Binding the strands of a polymerase/histidinol phosphatase N-terminal domain

A site built largely of strands poses a mixed chemical problem: backbone groups that can hydrogen-bond lie among nonpolar, aromatic and charged side chains, and a binder must displace water from this varied surface. Here the target is a polymerase/histidinol phosphatase N-terminal domain-containing protein from Nitrososphaerota, and the binder is an 80-residue minibinder.

Target sequence: MDDLQTELHCHNEFSNFQLGIKETPYDCGITIQEQLEQAYKTGLDAFFITNHNTLDGYKQLLDYKENHEKFKNIKIYPGEEVTTDQGIHVLTYGITETIRSGQSFEEILDMVKSQDAISCAPHPFALK

Starting binder: QLFRNYNISLFLTISPTDDGDNYKVKVRVVDDDGKDVAEKEISLLGDDDSFRLYYPDEDGGPVEVEFPRRLADLLLPFRQ

Folding the sequences together gives this model.
Amino acid sequence: MDDLQTELHCHNEFSNFQLGIKETPYDCGITIQEQLEQAYKTGLDAFFITNHNTLDGYKQLLDYKENHEKFKNIKIYPGEEVTTDQGIHVLTYGITETIRSGQSFEEILDMVKSQDAISCAPHPFALK
Amino acid sequence: QLFRNYNISLFLTISPTDDGDNYKVKVRVVDDDGKDVAEKEISLLGDDDSFRLYYPDEDGGPVEVEFPRRLADLLLPFRQ
Repeated sequence: MDDLQTELHCHNEFSNFQLGIKETPYDCGITIQEQLEQAYKTGLDAFFITNHNTLDGYKQLLDYKENHEKFKNIKIYPGEEVTTDQGIHVLTYGITETIRSGQSFEEILDMVKSQDAISCAPHPFALK
Repeated sequence: QLFRNYNISLFLTISPTDDGDNYKVKVRVVDDDGKDVAEKEISLLGDDDSFRLYYPDEDGGPVEVEFPRRLADLLLPFRQ
């Protein structure tokens, strides 16, 4: 079995920052085409699209990939980076509906469980 | 804006061990300049249902993220 290489934290033009809209390649500036080209050049087998506060972009990625033979072997999975009411980000994987930002950490985890999805929740870092 | 946008790429590689009884998960954290800033390798056969990685968030502060084992398990059948 060969190695499986997956990206777990990425954004494209559909991303929606809680603090505002940015048009940079680091936040939400790349197009779906550019994102798939980057994944291809990197040699990714899969990635989860984790746009800020929206599931938008997932369907568009699927549609583009399915119409371009070059990307047919790259698997794309749904996700979201949800901003809590405390400003902390929670990564979610396998969701079926956008989880609304600005909820408590516990409310967001409940929404993830209700969708039979997976969350990667940040833990408070203990400062010295 | 005053905060730095810290676009962290998380690359997860799942590899079988040489004896074939286990899987290793390697997580690489890559910053927006393309620099590897963290790397951790763990075995999936531990008692824990998750693994943890420290990385800076969008505000530049240290964050610990817990990755459930289910995420790796979801991806393994994909290769078959």

The structures are models, so every effect on binding is computed rather than measured. Initially, the binder's first strand pairs with target Leu4 to Leu8, while its helix lies across target Phe48, Tyr77 and Ile118. Each round mutates the binder, and is built on and compared with the best design so far.

Round 1. Binder Leu10, in the first strand, hydrogen-bonds through its backbone to target Glu7 and Leu8 and packs against target Leu8 and His9. Suppose it changes from Leu10 to Gly. Is that an upgrade for binding?

Prediction: No, a downgrade, with no reliable binding pose. Glycine removes the packing side chain and probably loosens the strand. Leucine stays.

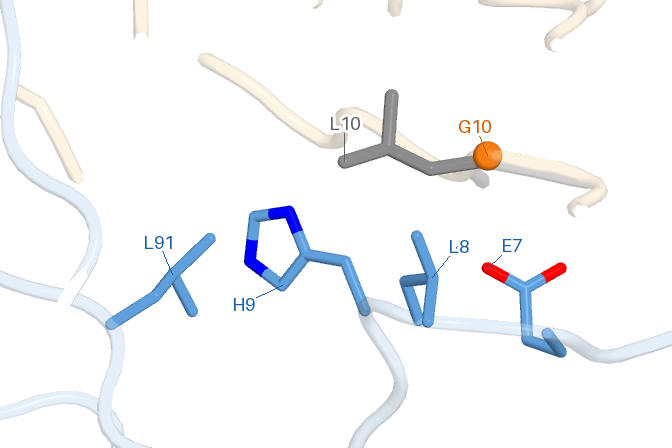
Leu10 to Gly near target Glu7, Leu8 and His9, with the old side chain gray, the new one orange and target residues blue. These views use one predicted model apiece and draw its polar contacts as dashes; the text counts only contacts that most of the models share.

Round 2. Binder Leu12 pairs its backbone with target Thr6 and touches target Leu8, while Arg70, in the helix, rests on target Ile118. Could Leu12 to Lys with Arg70 to Lys boost affinity?

Prediction: No, it likely reduces binding, and the model finds no convincing complex. A charge beside target Leu8 may be costly, though either mutation could be responsible. Both are dropped.

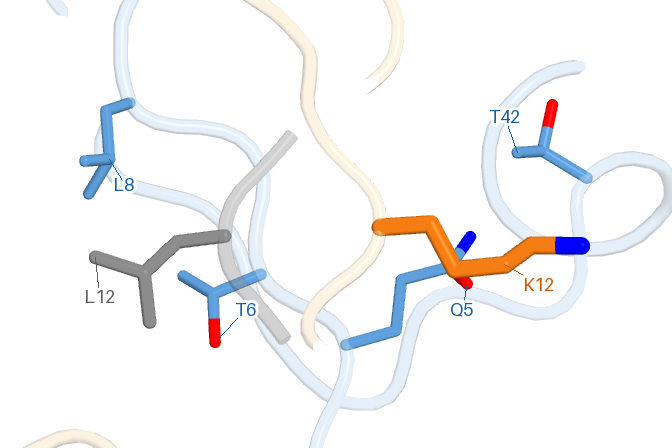
Leu12 to Lys, overlaid on the earlier pose, near target Thr6 and Leu8.

Round 3. In the binder's helix, Leu75 nestles among target Leu4, Thr6, Phe48 and Tyr77, while Leu76 has no lasting contact. Does Leu75 to His with Leu76 to Ser reduce binding?

Prediction: Yes, it reduces it, leaving the pose uncertain. Polar histidine may suit this greasy patch poorly, and serine may weaken the helix. Neither is kept.

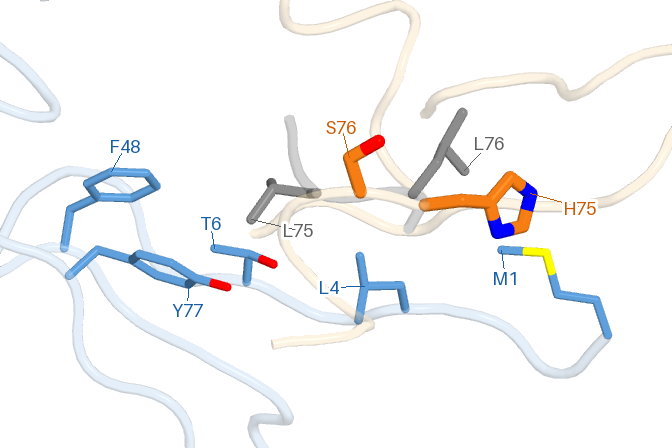
Leu75 to His and Leu76 to Ser, overlaid on the earlier pose, near target Leu4, Phe48 and Tyr77.

Round 4. Binder Ser9 grazes target Glu7 and His9, and Leu12 sits against target Thr6 and Leu8. Would Ser9 to Thr with Leu12 to Glu be an upgrade?

Prediction: No, a downgrade, again without a dependable pose, so both are discarded. Either charge at binder position 12 now accompanies a loss, suggesting a nonpolar preference, although neither is tested alone.

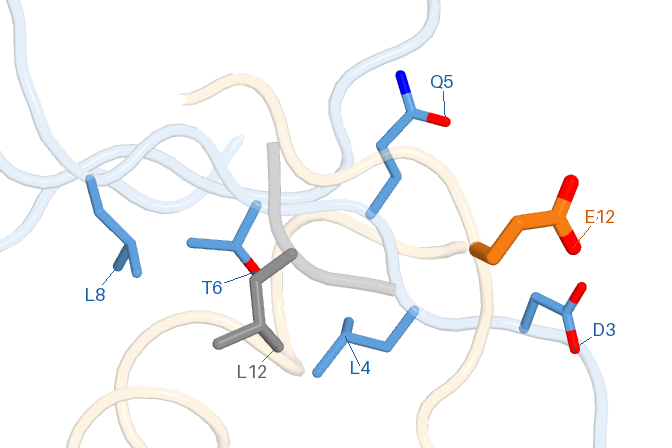
Leu12 to Glu, overlaid on the earlier pose, near target Thr6 and Leu8.

Round 5. Binder Leu2 lies in a loop and makes no persistent target contact. Could Leu2 to Phe strengthen binding?

Prediction: Yes, it likely strengthens it greatly, and the mutation carries forward. Phe2 also stays clear of the target. Binder Arg70 gains a hydrogen bond to the backbone of target Asp116, while binder Glu66 and Pro68 lose contacts with target Ala121 and Cys120. These changes do not explain so large a gain.

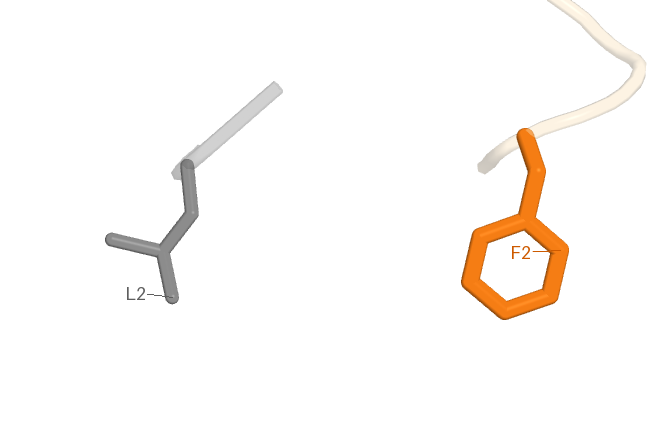
Leu2 to Phe in the superimposed binders, with no target residue close enough to draw.

Round 6. Binder Phe11, in the first strand, packs against target Glu7 and Leu44. Does Phe11 to Trp weaken binding?

Prediction: Yes, it weakens it, so phenylalanine remains. Tryptophan touches target Gln5, Thr42 and Leu44 and hydrogen-bonds to target Glu7. The larger ring may fit awkwardly, but the contacts show no clear cause.

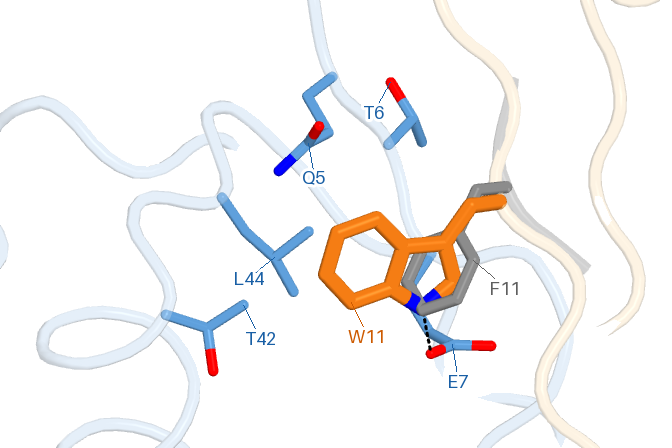
Phe11 to Trp near target Gln5, Glu7, Thr42 and Leu44.

Round 7. Binder Pro16 ends up against target Met1 in the current model, and Leu74, in the helix, covers target Phe48 and Ile118. Suppose Pro16 to Phe comes with Leu74 to Lys. Is that an upgrade?

Prediction: No, a large downgrade, and both are dropped. The pose shifts, binder Phe16 only brushes target Met1 and Asp2, and binder Lys74 keeps target Ile118 but loses Phe48. Charge on this nonpolar surface is a plausible cause, though not isolated.

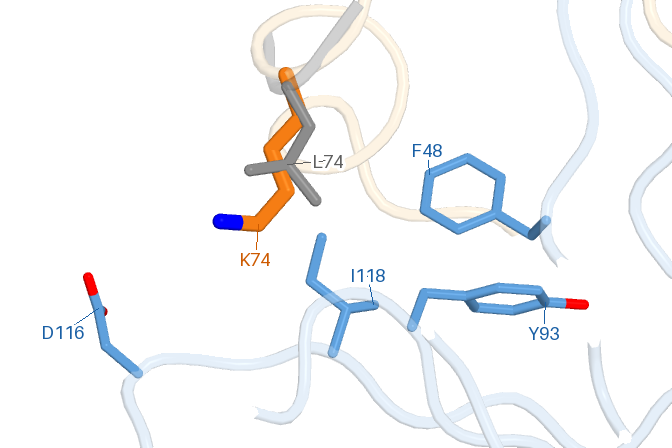
Leu74 to Lys near target Phe48, Tyr93 and Ile118.

Round 8. Binder Leu74 still covers target Phe48 and Ile118, while Phe78, a helical turn away, now has no stable contact. Could Leu74 to Phe with Phe78 to Leu boost affinity?

Prediction: Yes, it likely boosts it, and both carry forward. Binder Phe74 meets target Phe48 and Tyr77, and binder Leu78 reaches target Leu4, Lys75 and Tyr77. Binder Arg52 gains a hydrogen bond to target His123, while binder Arg70 loses its bond to target Asp116. Moving the ring along the helix may fit the aromatic patch better, but the pair shares the credit.

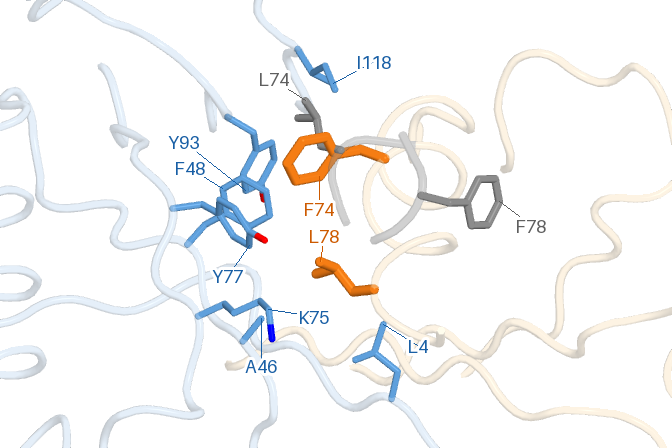
Leu74 to Phe and Phe78 to Leu near target Leu4, Phe48, Lys75 and Tyr77.

Round 9. Binder Ile14 meets target Leu4 with both backbone and side chain, while Tyr55, in the fourth strand, stays off the target. Does Ile14 to Tyr with Tyr55 to Leu reduce binding?

Prediction: Yes, sharply, so neither is kept. Tyr14 retains both interactions, but binder Leu71 loses target Phe48 and binder Phe74 trades target Tyr77 for Gly94 and Ile118. Tyrosine's bulk may displace the helix, or Leu55, still without target contact, may disturb the binder's fold.

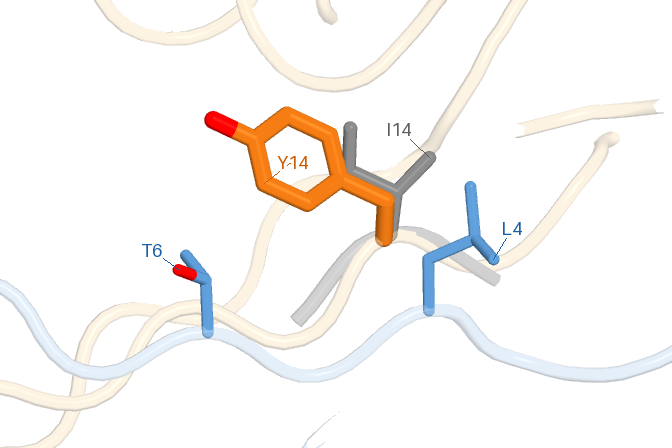
Ile14 to Tyr near target Leu4 and Thr6.

Round 10. Binder Leu75 now rests on target Thr6 and Phe48. Would Leu75 to Trp be an upgrade?

Prediction: No, a large downgrade, and leucine stays. Tryptophan keeps both contacts, adds target Leu8 and hydrogen-bonds to target Thr6. However, binder Ile14 loses its packing on target Leu4, and binder Leu71 loses target Phe48. The big ring probably pushes its neighbors away.

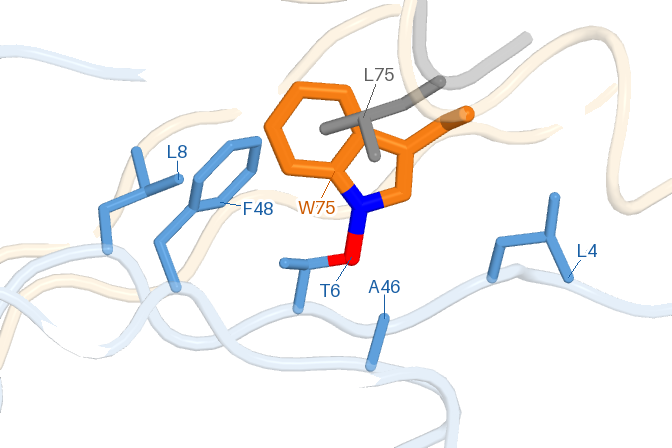
Leu75 to Trp near target Leu4, Thr6, Leu8 and Phe48.

Round 11. Binder Ile8, in a loop, makes a backbone hydrogen bond to target His9. Binder Glu64, in the fifth strand, pairs with and packs against target His123. Could Ile8 to His with Glu64 to Ser tighten binding?

Prediction: No, binding likely stays level, and the pair is not adopted. Both backbone bonds survive, though Ser64 loses the packing. These contacts seem to depend little on the side chains.

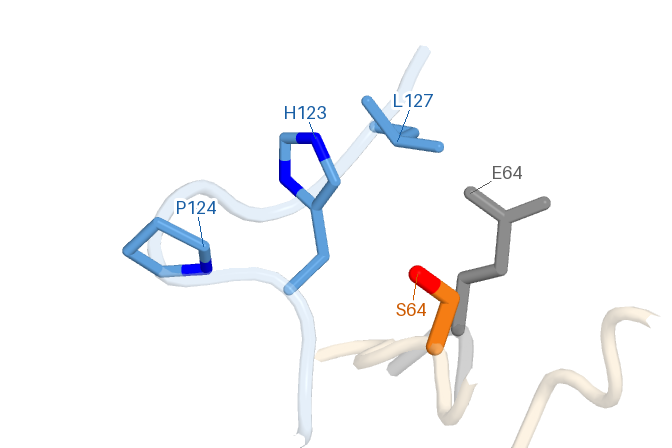
Glu64 to Ser near target His123 and Pro124.

Round 12. Binder Val27, in the second strand, has no regular target contact, and Glu64 still meets target His123. Does Val27 to Leu with Glu64 to Lys reduce binding?

Prediction: No, it increases it, and both carry forward. Leu27 stays off the target, and Lys64 merely skims target His123 and Phe125. Binder Leu71 regains target Leu8, but binder Leu12 loses it, and the hydrogen bonds from binder positions 52 and 64 to target His123 disappear. Better internal packing or charge balance might contribute, but the contacts leave the gain unexplained.

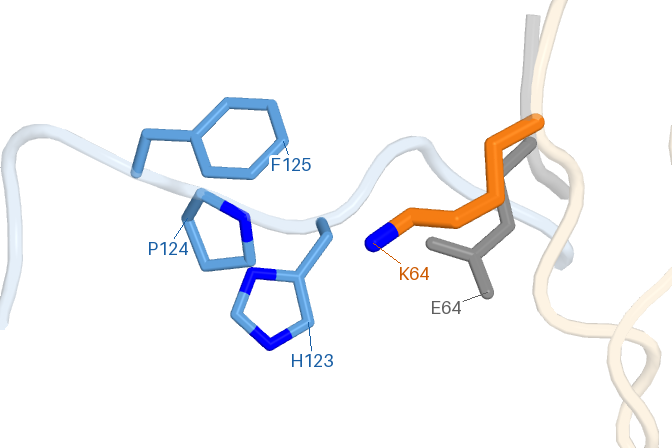
Glu64 to Lys near target His123, Pro124 and Phe125.

Round 13. Binder Pro62, in the fifth strand, now makes no consistent target contact. Suppose it changes from Pro62 to Asp. Is that an upgrade?

Prediction: No, a downgrade, so proline remains. Aspartate makes no steady contact either, yet the pose moves and binder Phe67 replaces Pro68 against target Cys120. Proline's rigidity may help shape this part of the binder.

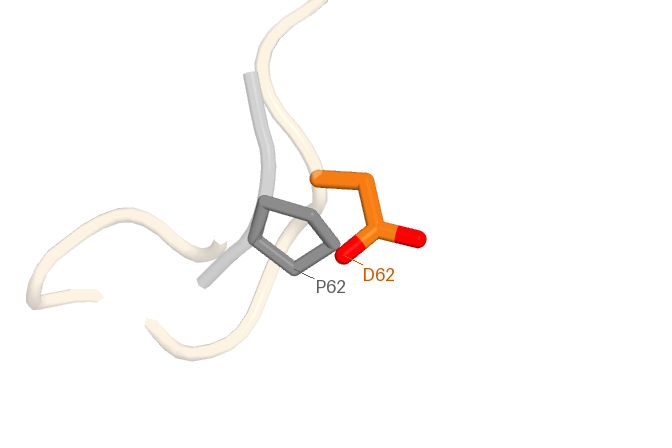
Pro62 to Asp, with no target residue close enough to draw.

Round 14. Binder Ser9 now hydrogen-bonds to target Glu7, while Ala72, in the helix, has no lasting contact. Could Ser9 to His with Ala72 to Pro boost affinity?

Prediction: No, it likely reduces binding greatly, and no trustworthy pose emerges. Proline lacks the backbone hydrogen a helix needs, making it a natural suspect. Both mutations are dropped.

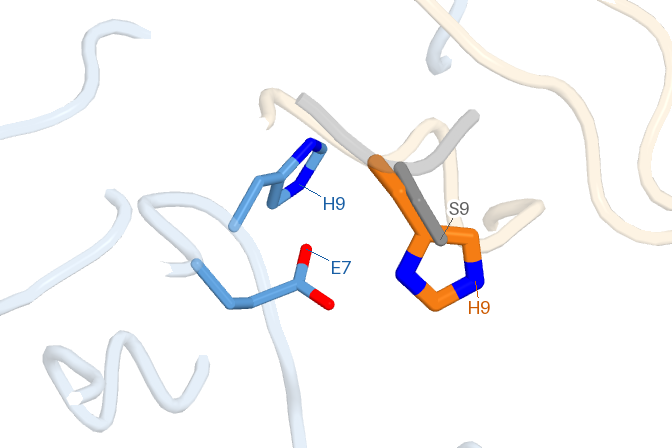
Ser9 to His near target Glu7 and His9.

Round 15. Binder Ser9 bonds to target Glu7 as before, and Val29, in the second strand, stays away from the target. Does Ser9 to His with Val29 to Lys weaken binding?

Prediction: Yes, it weakens it, and neither is kept. The new histidine bonds to and packs against target Glu7, and Lys29 makes no steady contact. The pose shifts, and binder Phe11 and Pro68 lose target Gln5 and Cys120. Either mutation could be responsible, but the milder loss supports suspicion of proline in round 14.

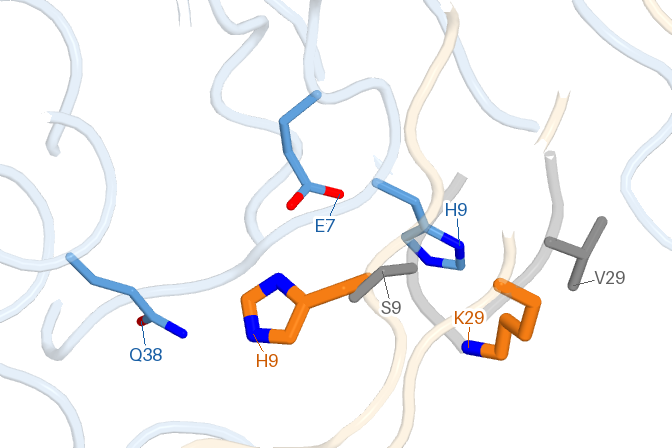
Ser9 to His and Val29 to Lys near target Glu7, His9 and Gln38.

Round 16. Binder Ile14 pairs with and packs against target Leu4, and Leu75 touches target Thr6. Would Ile14 to Ala with Leu75 to Ile be an upgrade?

Prediction: No, a downgrade, and both are discarded. Ala14 keeps only the backbone bond, while Ile75 moves to target Leu4. Binder Leu78 loses target Tyr77, and binder Arg79 loses target Asp2 and Leu4. Alanine may leave a gap, and isoleucine's branching may reseat the helix.

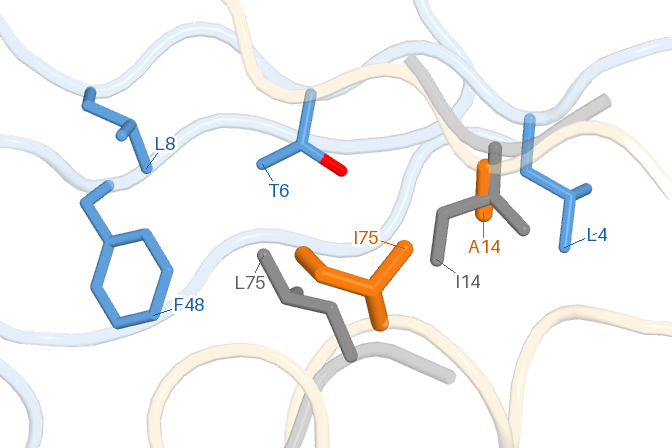
Ile14 to Ala and Leu75 to Ile near target Leu4, Thr6 and Phe48.

The overall best design comes from round 12 and carries Leu2 to Phe, Val27 to Leu, Glu64 to Lys, Leu74 to Phe and Phe78 to Leu. It is predicted to bind far better than the start, with a confidently modeled interface.

Final binder: QFFRNYNISLFLTISPTDDGDNYKVKLRVVDDDGKDVAEKEISLLGDDDSFRLYYPDEDGGPVKVEFPRRLADFLLPLRQ

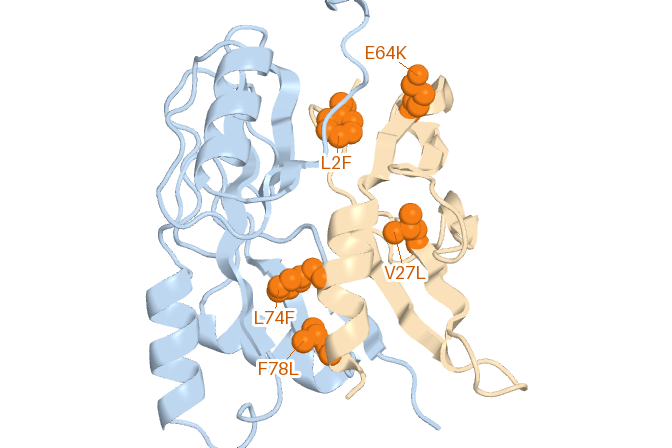
The whole final complex, with the target pale blue, the binder pale orange and side chains that differ from the start as orange spheres.

The predictions favor a binder strand whose positions 10, 12 and 14 pair with the backbone of target Leu8, Thr6 and Leu4. Medium-sized aliphatic side chains suit those positions, with phenylalanine at 11 against target Leu44. On the helix, they favor Leu71, Phe74, Leu75 and Leu78 covering the patch around target Leu4, Phe48 and Tyr77. At the rim, binder Arg70 forms a salt bridge with target Asp116, and binder Arg79 bonds to the backbone of target Asp2. Close contact with target His123 appears dispensable, while positions off the interface, such as binder Phe2 and Pro62, can still matter.

The predictions disfavor glycine at binder position 10, tryptophan at 11 or 75, and aspartate at 62. Less certainly, because these come in pairs, they also argue against charge at 12 or 74, histidine at 9 or 75, much larger or smaller residues at 14, and proline within the helix.